The target was an ArnR1-like winged helix-turn-helix domain-containing protein, possibly represented by a single domain, and the binder was an antibody Fv.

Target sequence: MAEYRTHMKIIGDILSTTRDDLQDEDGATVTYLIRKANVSHSRISRILKTLVSQGLLEQVDSQGSNKYKISPTGREFLQAYYKFTSFADNFGLNI

Starting design: VH: QVQLVQSGAEVKKPGASVKVSCKASGYTFTDSTLHWVRQAPGQGLEWMGETLLDFVFTTYNEKFKGKATMTRDTSTSTAYMELSSLRSEDTAVYYCTISDDDSGAFIYWGQGTLVTVSS VL: DIVMTQTPLSLSVTPGQPASISCRSSQSLEDSDGYLFLEWYLQKPGQSPKLLIYKGSTRFSGVPDRFSGSGSGTGFTLKISRVEAEDVGVYYCFQTYGLTDTFGGGTKLEIK

The site was mostly helical and included target His7, Met8 and Ile11, Thr31, much of the stretch from Ser40 to Leu56, and Phe77. Binder residues are labelled heavy or light throughout, and unlabelled residues belong to the target. Numbering is sequential along each chain and follows no antibody scheme. All structures and outcomes came from computational prediction, and none was measured. Each step was compared with the baseline, the best design up to that point.

## Step 1: Heavy 35, 50 and 52

Together, heavy H35S, E50K and L52M were predicted to be damaging. In the baseline, heavy His35 lay against Arg46, heavy Glu50 formed a salt bridge with Arg46 and a hydrogen bond with Thr50, and heavy Leu52 contacted His7 and Thr50. The variant could not be placed reliably on the target. Repulsion between the new lysine and Arg46 was a plausible cause, although that swap was not tested alone.

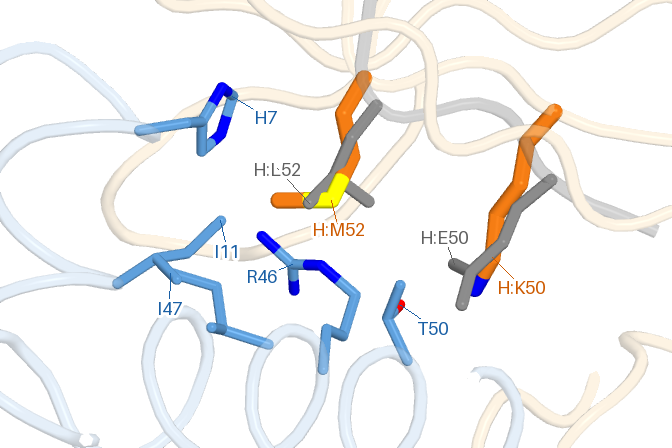
Heavy L52M and E50K with target His7, Arg46 and Thr50; old side chains are gray, new ones orange and target residues blue. Here and below, any dashes link polar atoms that lie close in one sampled model; the description keeps to bonds found in a majority of the models.

## Step 2: Heavy 106, light 33 and 36

Heavy F106L with light D33N and L36K ranked about level with the baseline, which was retained. Light Asn33 preserved the aspartate's hydrogen bond to Thr31 and its contact with His41, suggesting that the charge was dispensable. The other two positions had little or no contact in either design.

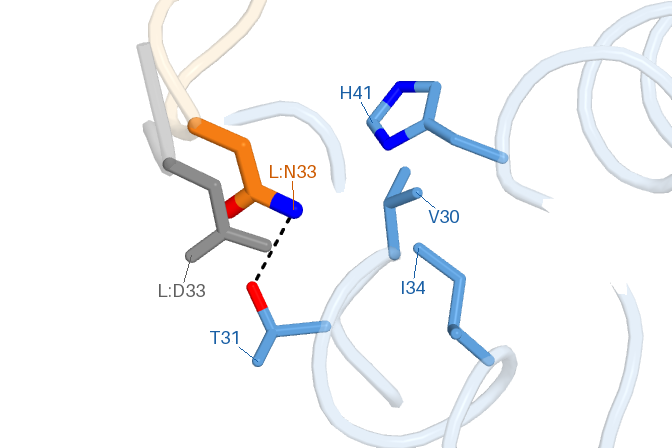
Light D33N with target Val30, Thr31 and His41.

## Step 3: Heavy 102, light 35 and 101

With heavy D102G and light Y35L and D101T, predicted affinity decreased. Heavy Asp102 had made a backbone hydrogen bond to Ser42, light Tyr35 had rested against His41 and Ser42, and light Asp101 had formed salt bridges with Arg46 and Lys49. No dependable complex emerged. Removing an acid paired with two basic residues was probably costly, but the other swaps may have contributed.

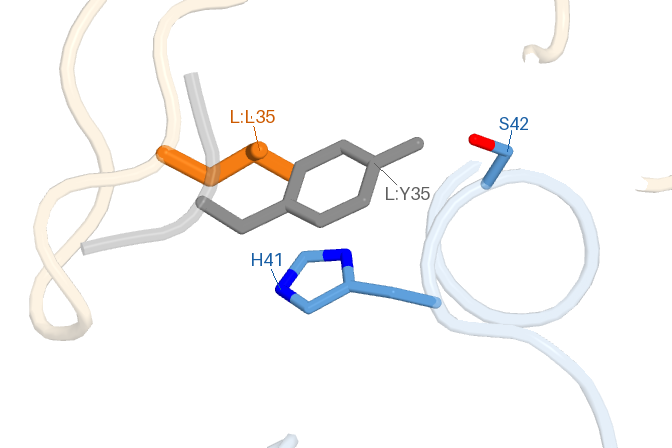
Light Y35L beside target His41 and Ser42.

## Step 4: Heavy 57, light 32 and 99

The combination of heavy F57L with light S32I and L99S ranked lower. Heavy Phe57 had covered Ile11, Thr50, Gln54, Leu56 and Phe77, and light Leu99 had contacted Lys49 and Val52, while light Ser32 was peripheral. The variant's binding geometry was uncertain, but smaller side chains at two packing positions may have left nonpolar surface uncovered.

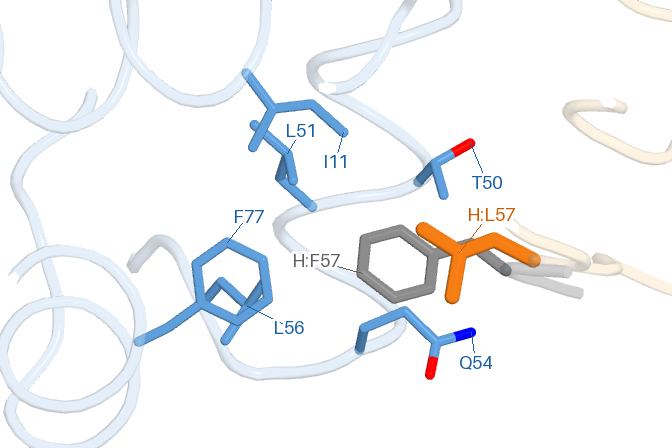
Heavy F57L among target Ile11, Thr50, Gln54, Leu56 and Phe77.

## Step 5: Light 99

The single swap light L99D was expected to reduce affinity sharply. The leucine had lain against Lys49 and Val52, and the aspartate variant gave no trustworthy arrangement. Although a nearby lysine might seem to invite an acid, this position appeared to need nonpolar contact with the valine and the lysine's hydrocarbon stem.

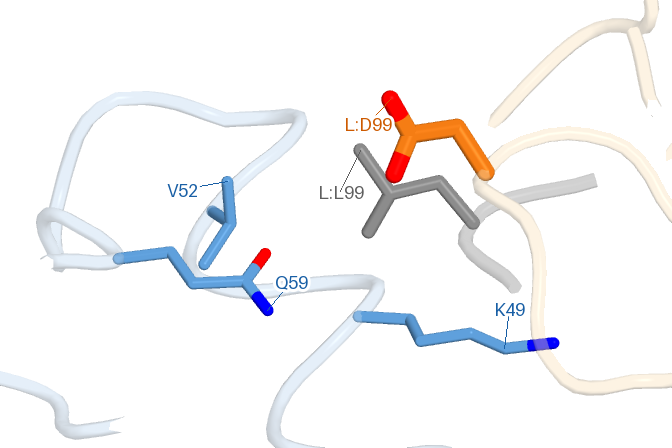
Light L99D with target Lys49, Val52 and Gln59.

## Step 6: Heavy 32

Heavy S32Y was predicted to be tolerated, without benefit, and was not kept. Serine and tyrosine both only grazed His7, so the added ring apparently found no useful surface.

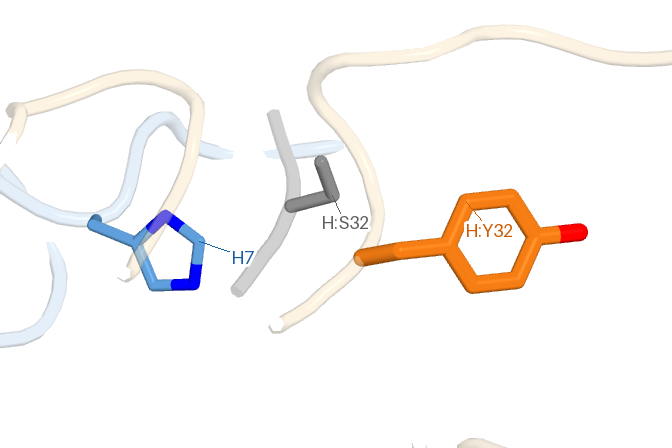
Heavy S32Y near target His7.

## Step 7: Heavy 54

Heavy D54Q left predicted affinity essentially unchanged, and the starting design remained the baseline. The aspartate had hydrogen-bonded to the side chain and backbone of His7, whereas glutamine bonded to the backbones of His7 and Met8 and lay against both residues. Contacts elsewhere were both gained and lost, and these shifts may have cancelled out.

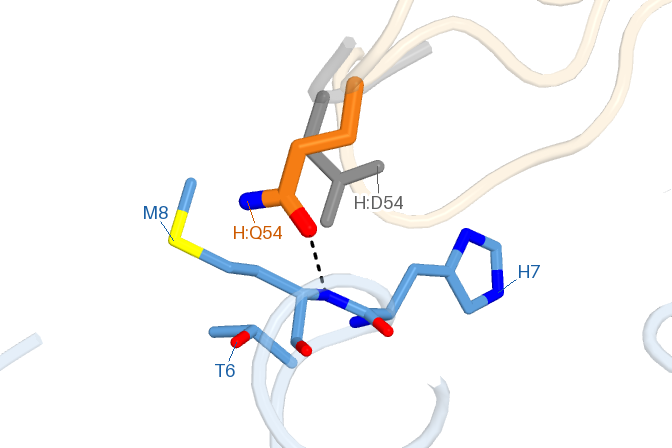
Heavy D54Q alongside target Thr6, His7 and Met8.

## Step 8: Heavy 52, light 37 and 97

Heavy L52F with light F37Y and Y97K was predicted to be advantageous and became the baseline. Heavy Phe52 retained the leucine's contacts with His7 and Thr50 and also reached Ile47. Light Tyr37 exchanged packing against Ser45 for a hydrogen bond to His41, while light Lys97 gave up a hydrogen bond to Asn66. The larger nonpolar surface and the new hydroxyl were both plausible contributors, but neither could be credited alone.

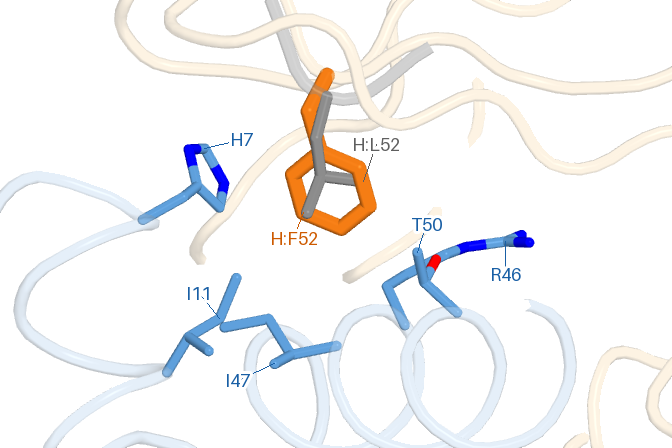
Heavy L52F with target His7, Arg46, Ile47 and Thr50.

## Step 9: Heavy 30, 54 and 103

Predicted affinity decreased after heavy T30S, D54S and S103E. Heavy Ser54 still hydrogen-bonded to His7 but lacked the aspartate's bond to its backbone, and heavy Phe57 lost contact with Ile11. Heavy positions 30 and 103 remained marginal. Because the tolerated glutamine of step 7 had kept the backbone bond, its loss offered one possible explanation.

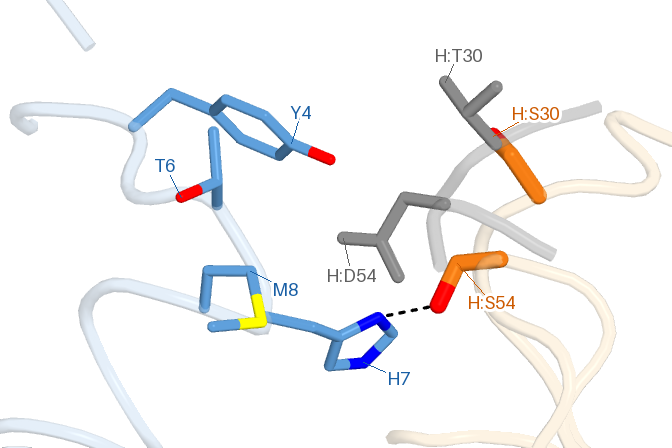
Heavy D54S and T30S near target Tyr4, His7 and Met8.

## Step 10: Heavy 57 and 102, light 101

A variant carrying heavy F57W and D102M and light D101E ranked lower. Heavy Trp57 gained Leu51 but lost Leu56 and Phe77, and the neighbouring heavy Thr58 lost its backbone bond to Gln54. Heavy Met102 lacked the earlier backbone bond to Ser42, whereas light Glu101 kept both salt bridges. A poorer fit of the bulkier ring or the missing hydrogen bonds could have been responsible.

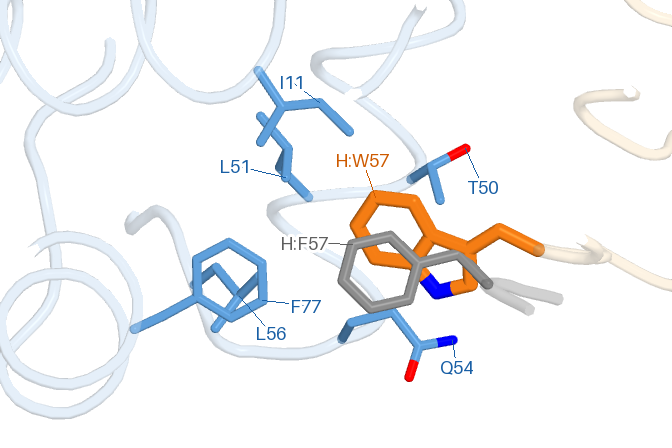
Heavy F57W among target Ile11, Leu51, Gln54, Leu56 and Phe77.

## Step 11: Heavy 103, light 33 and 35

Heavy S103N with light D33N and Y35E was predicted to be severely damaging. Light Glu35 still touched His41 but lacked the tyrosine's hydrogen bond to Ser42. Light Asn33 bonded to Thr31 instead of His41, and heavy position 103 stayed at the fringe. Since light D33N had been tolerated in an earlier background, replacing the aromatic ring with an acid was the likeliest cause.

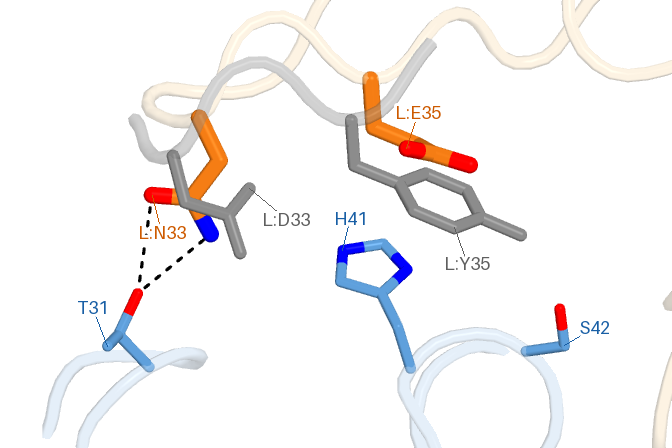
Light D33N and Y35E with target Thr31, His41 and Ser42.

## Step 12: Heavy 31, 53 and 99

Heavy D31E, L53P and S99Y were jointly expected to enhance affinity, and all three were carried forward. Where serine had only brushed Arg46, heavy Tyr99 lay against Arg46 and Ser42 and hydrogen-bonded to the Ser42 backbone. Heavy Pro53 added a contact with His7 that leucine had not made. These gains apparently outweighed losing the hydrogen bond from heavy Asp31 to Tyr4 and the contact between heavy His35 and Arg46.

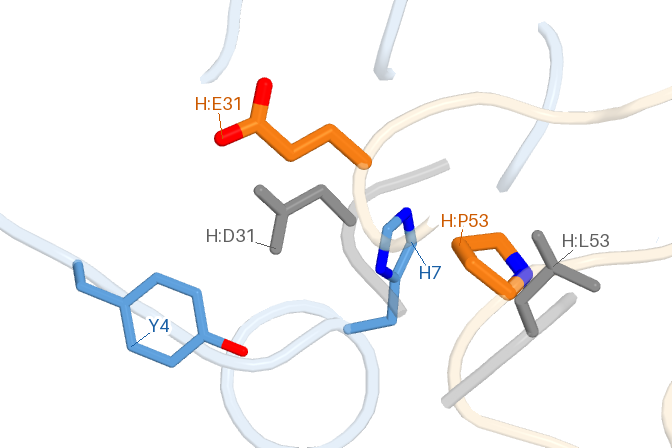
Heavy D31E and L53P near target Tyr4 and His7.

## Step 13: Heavy 52, light 35 and 99

Heavy F52Y with light Y35W and L99V ranked about the same and was not adopted. Heavy Tyr52 added hydrogen bonds to Thr50 and the Arg46 backbone, light Trp35 stayed against His41, and light Val99 contacted Ser53 in place of Lys49 and Val52. Hydrogen bonds to Gln54 and His41 were lost elsewhere. Preserving each side chain's aromatic or aliphatic character probably limited the net effect.

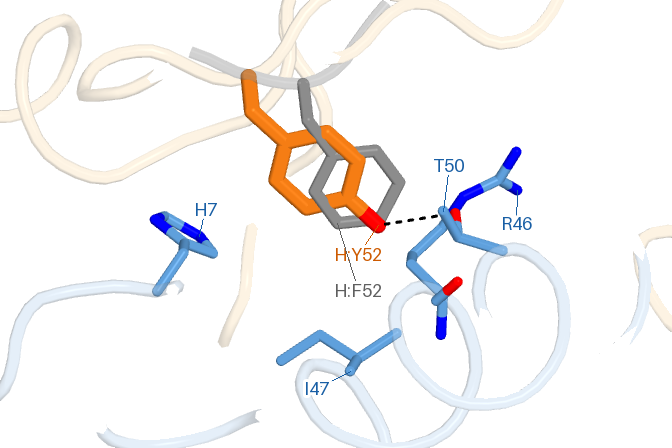
Heavy F52Y with target His7, Arg46, Ile47 and Thr50.

## Step 14: Light 101

With light D101I alone, predicted affinity decreased greatly. Isoleucine touched Arg46 but could not replace the salt bridges to Arg46 and Lys49, and the backbone bond from light Thr96 to Lys49 also disappeared. New heavy-chain contacts did not compensate. Consistent with step 3, this basic pair appeared to require an acidic partner.

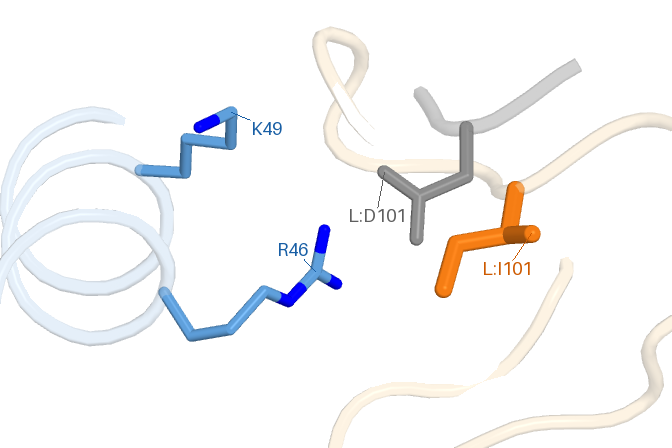
Light D101I beside target Arg46 and Lys49.

## Step 15: Light 58

Light T58N ranked higher and entered the baseline. Neither threonine nor asparagine made a persistent contact with the target from this CDR-L2 position. Elsewhere, light Asp31 gained packing against His41 and light Tyr35 a hydrogen bond to Ser42. The effect may have been indirect, as local contacts did not explain it.

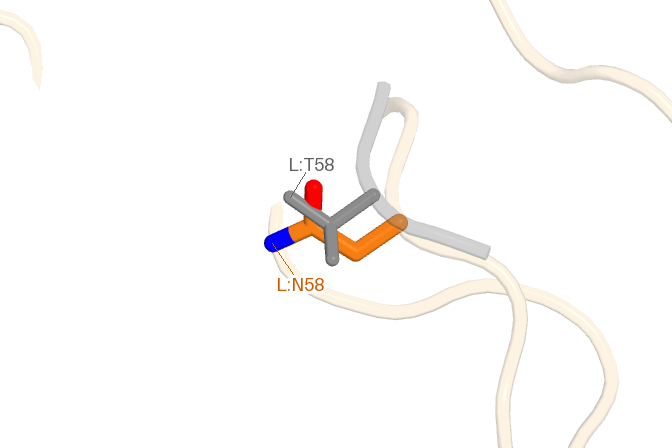
Light T58N, with no target residue near enough to be drawn.

## Step 16: Heavy 31, 52 and 58

Heavy E31D, F52L and T58V were predicted to be tolerated, and the baseline stood. Heavy position 31 remained peripheral, and heavy Val58 kept the backbone bond to Gln54, which needs no side-chain hydroxyl. Heavy Leu52 lost Arg46 and Ile47, while heavy Phe57 gained Thr50. The two reversions suggested that neither heavy Glu31 nor heavy Phe52 was essential in this background.

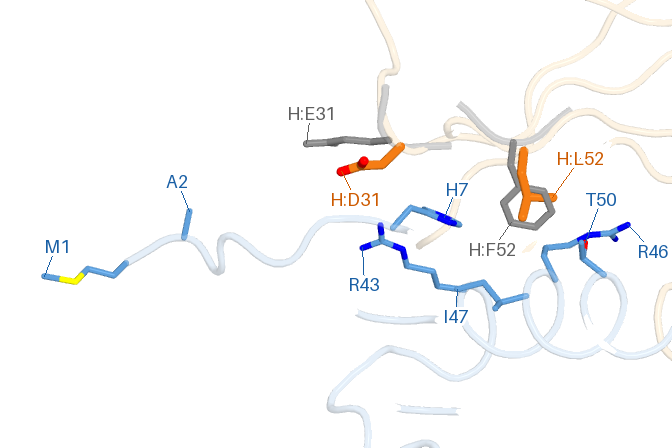
Heavy F52L and E31D with target His7, Arg43, Arg46, Ile47 and Thr50.

## Step 17: Heavy 30 and 99, light 35

Heavy T30D and Y99E with light Y35I were expected to reduce affinity substantially. Heavy Glu99 formed a salt bridge with Arg46 but gave up the tyrosine's packing and its bond to the Ser42 backbone. Light Ile35 kept contact with His41 but had no hydrogen bond to Ser42, and heavy Asp30 lost a faint contact with His7. The new charge pair apparently could not make up for removing two tyrosines, whose separate contributions were unresolved.

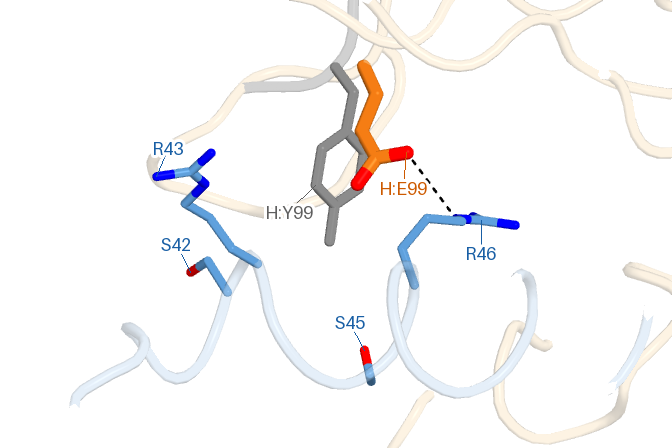
Heavy Y99E with target Ser42, Arg43, Ser45 and Arg46.

## Final design and target preferences

The best design was the baseline from step 15, carrying heavy D31E, L52F, L53P and S99Y and light F37Y, T58N and Y97K. It ranked far higher than the start, and its interface was predicted with moderate confidence.

Final design: VH: QVQLVQSGAEVKKPGASVKVSCKASGYTFTESTLHWVRQAPGQGLEWMGETFPDFVFTTYNEKFKGKATMTRDTSTSTAYMELSSLRSEDTAVYYCTIYDDDSGAFIYWGQGTLVTVSS VL: DIVMTQTPLSLSVTPGQPASISCRSSQSLEDSDGYLYLEWYLQKPGQSPKLLIYKGSNRFSGVPDRFSGSGSGTGFTLKISRVEAEDVGVYYCFQTKGLTDTFGGGTKLEIK

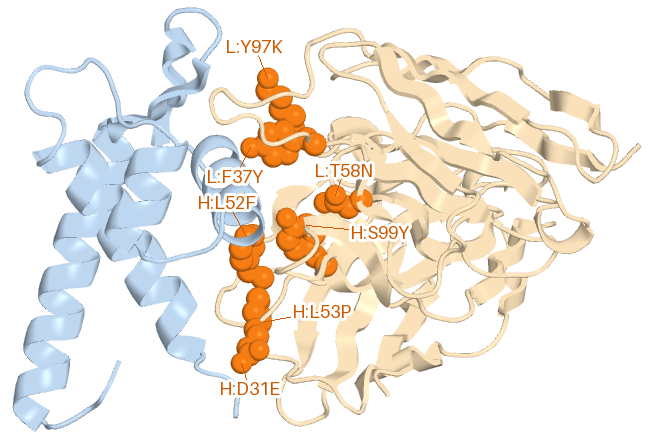
The final complex, with the target pale blue, the binder pale orange and side chains that differ from the start as orange spheres.

The predictions favored acids facing the target's basic helix: light Asp101 against Arg46 and Lys49, heavy Glu50 against Arg46, and heavy Asp101, which was never varied, against Arg43. They also favored a nonpolar side chain at light 99, beside Lys49 and Val52. Single swaps gave the clearest support for the preferences at light 101 and light 99.

Evidence from combined swaps pointed to aromatic residues around His41 and Ser42, with tyrosine at heavy 99 and light 37 and tyrosine or tryptophan at light 35. In CDR-H2, the preferred designs placed heavy Phe57 on the Ile11 and Phe77 patch, and surrounded His7 with leucine or an aromatic ring at heavy 52, proline at heavy 53, and a side chain at heavy 54 able to hydrogen-bond to the target backbone. Light Asn58 was favored without any direct contact.

The predictions argued against removing the acid at light 101 or adding one at light 99. With less certainty, they also disfavored reversing the charge at heavy 50, resizing heavy Phe57, and replacing heavy Tyr99 or light Tyr35 with a non-aromatic residue, even where a new salt bridge resulted.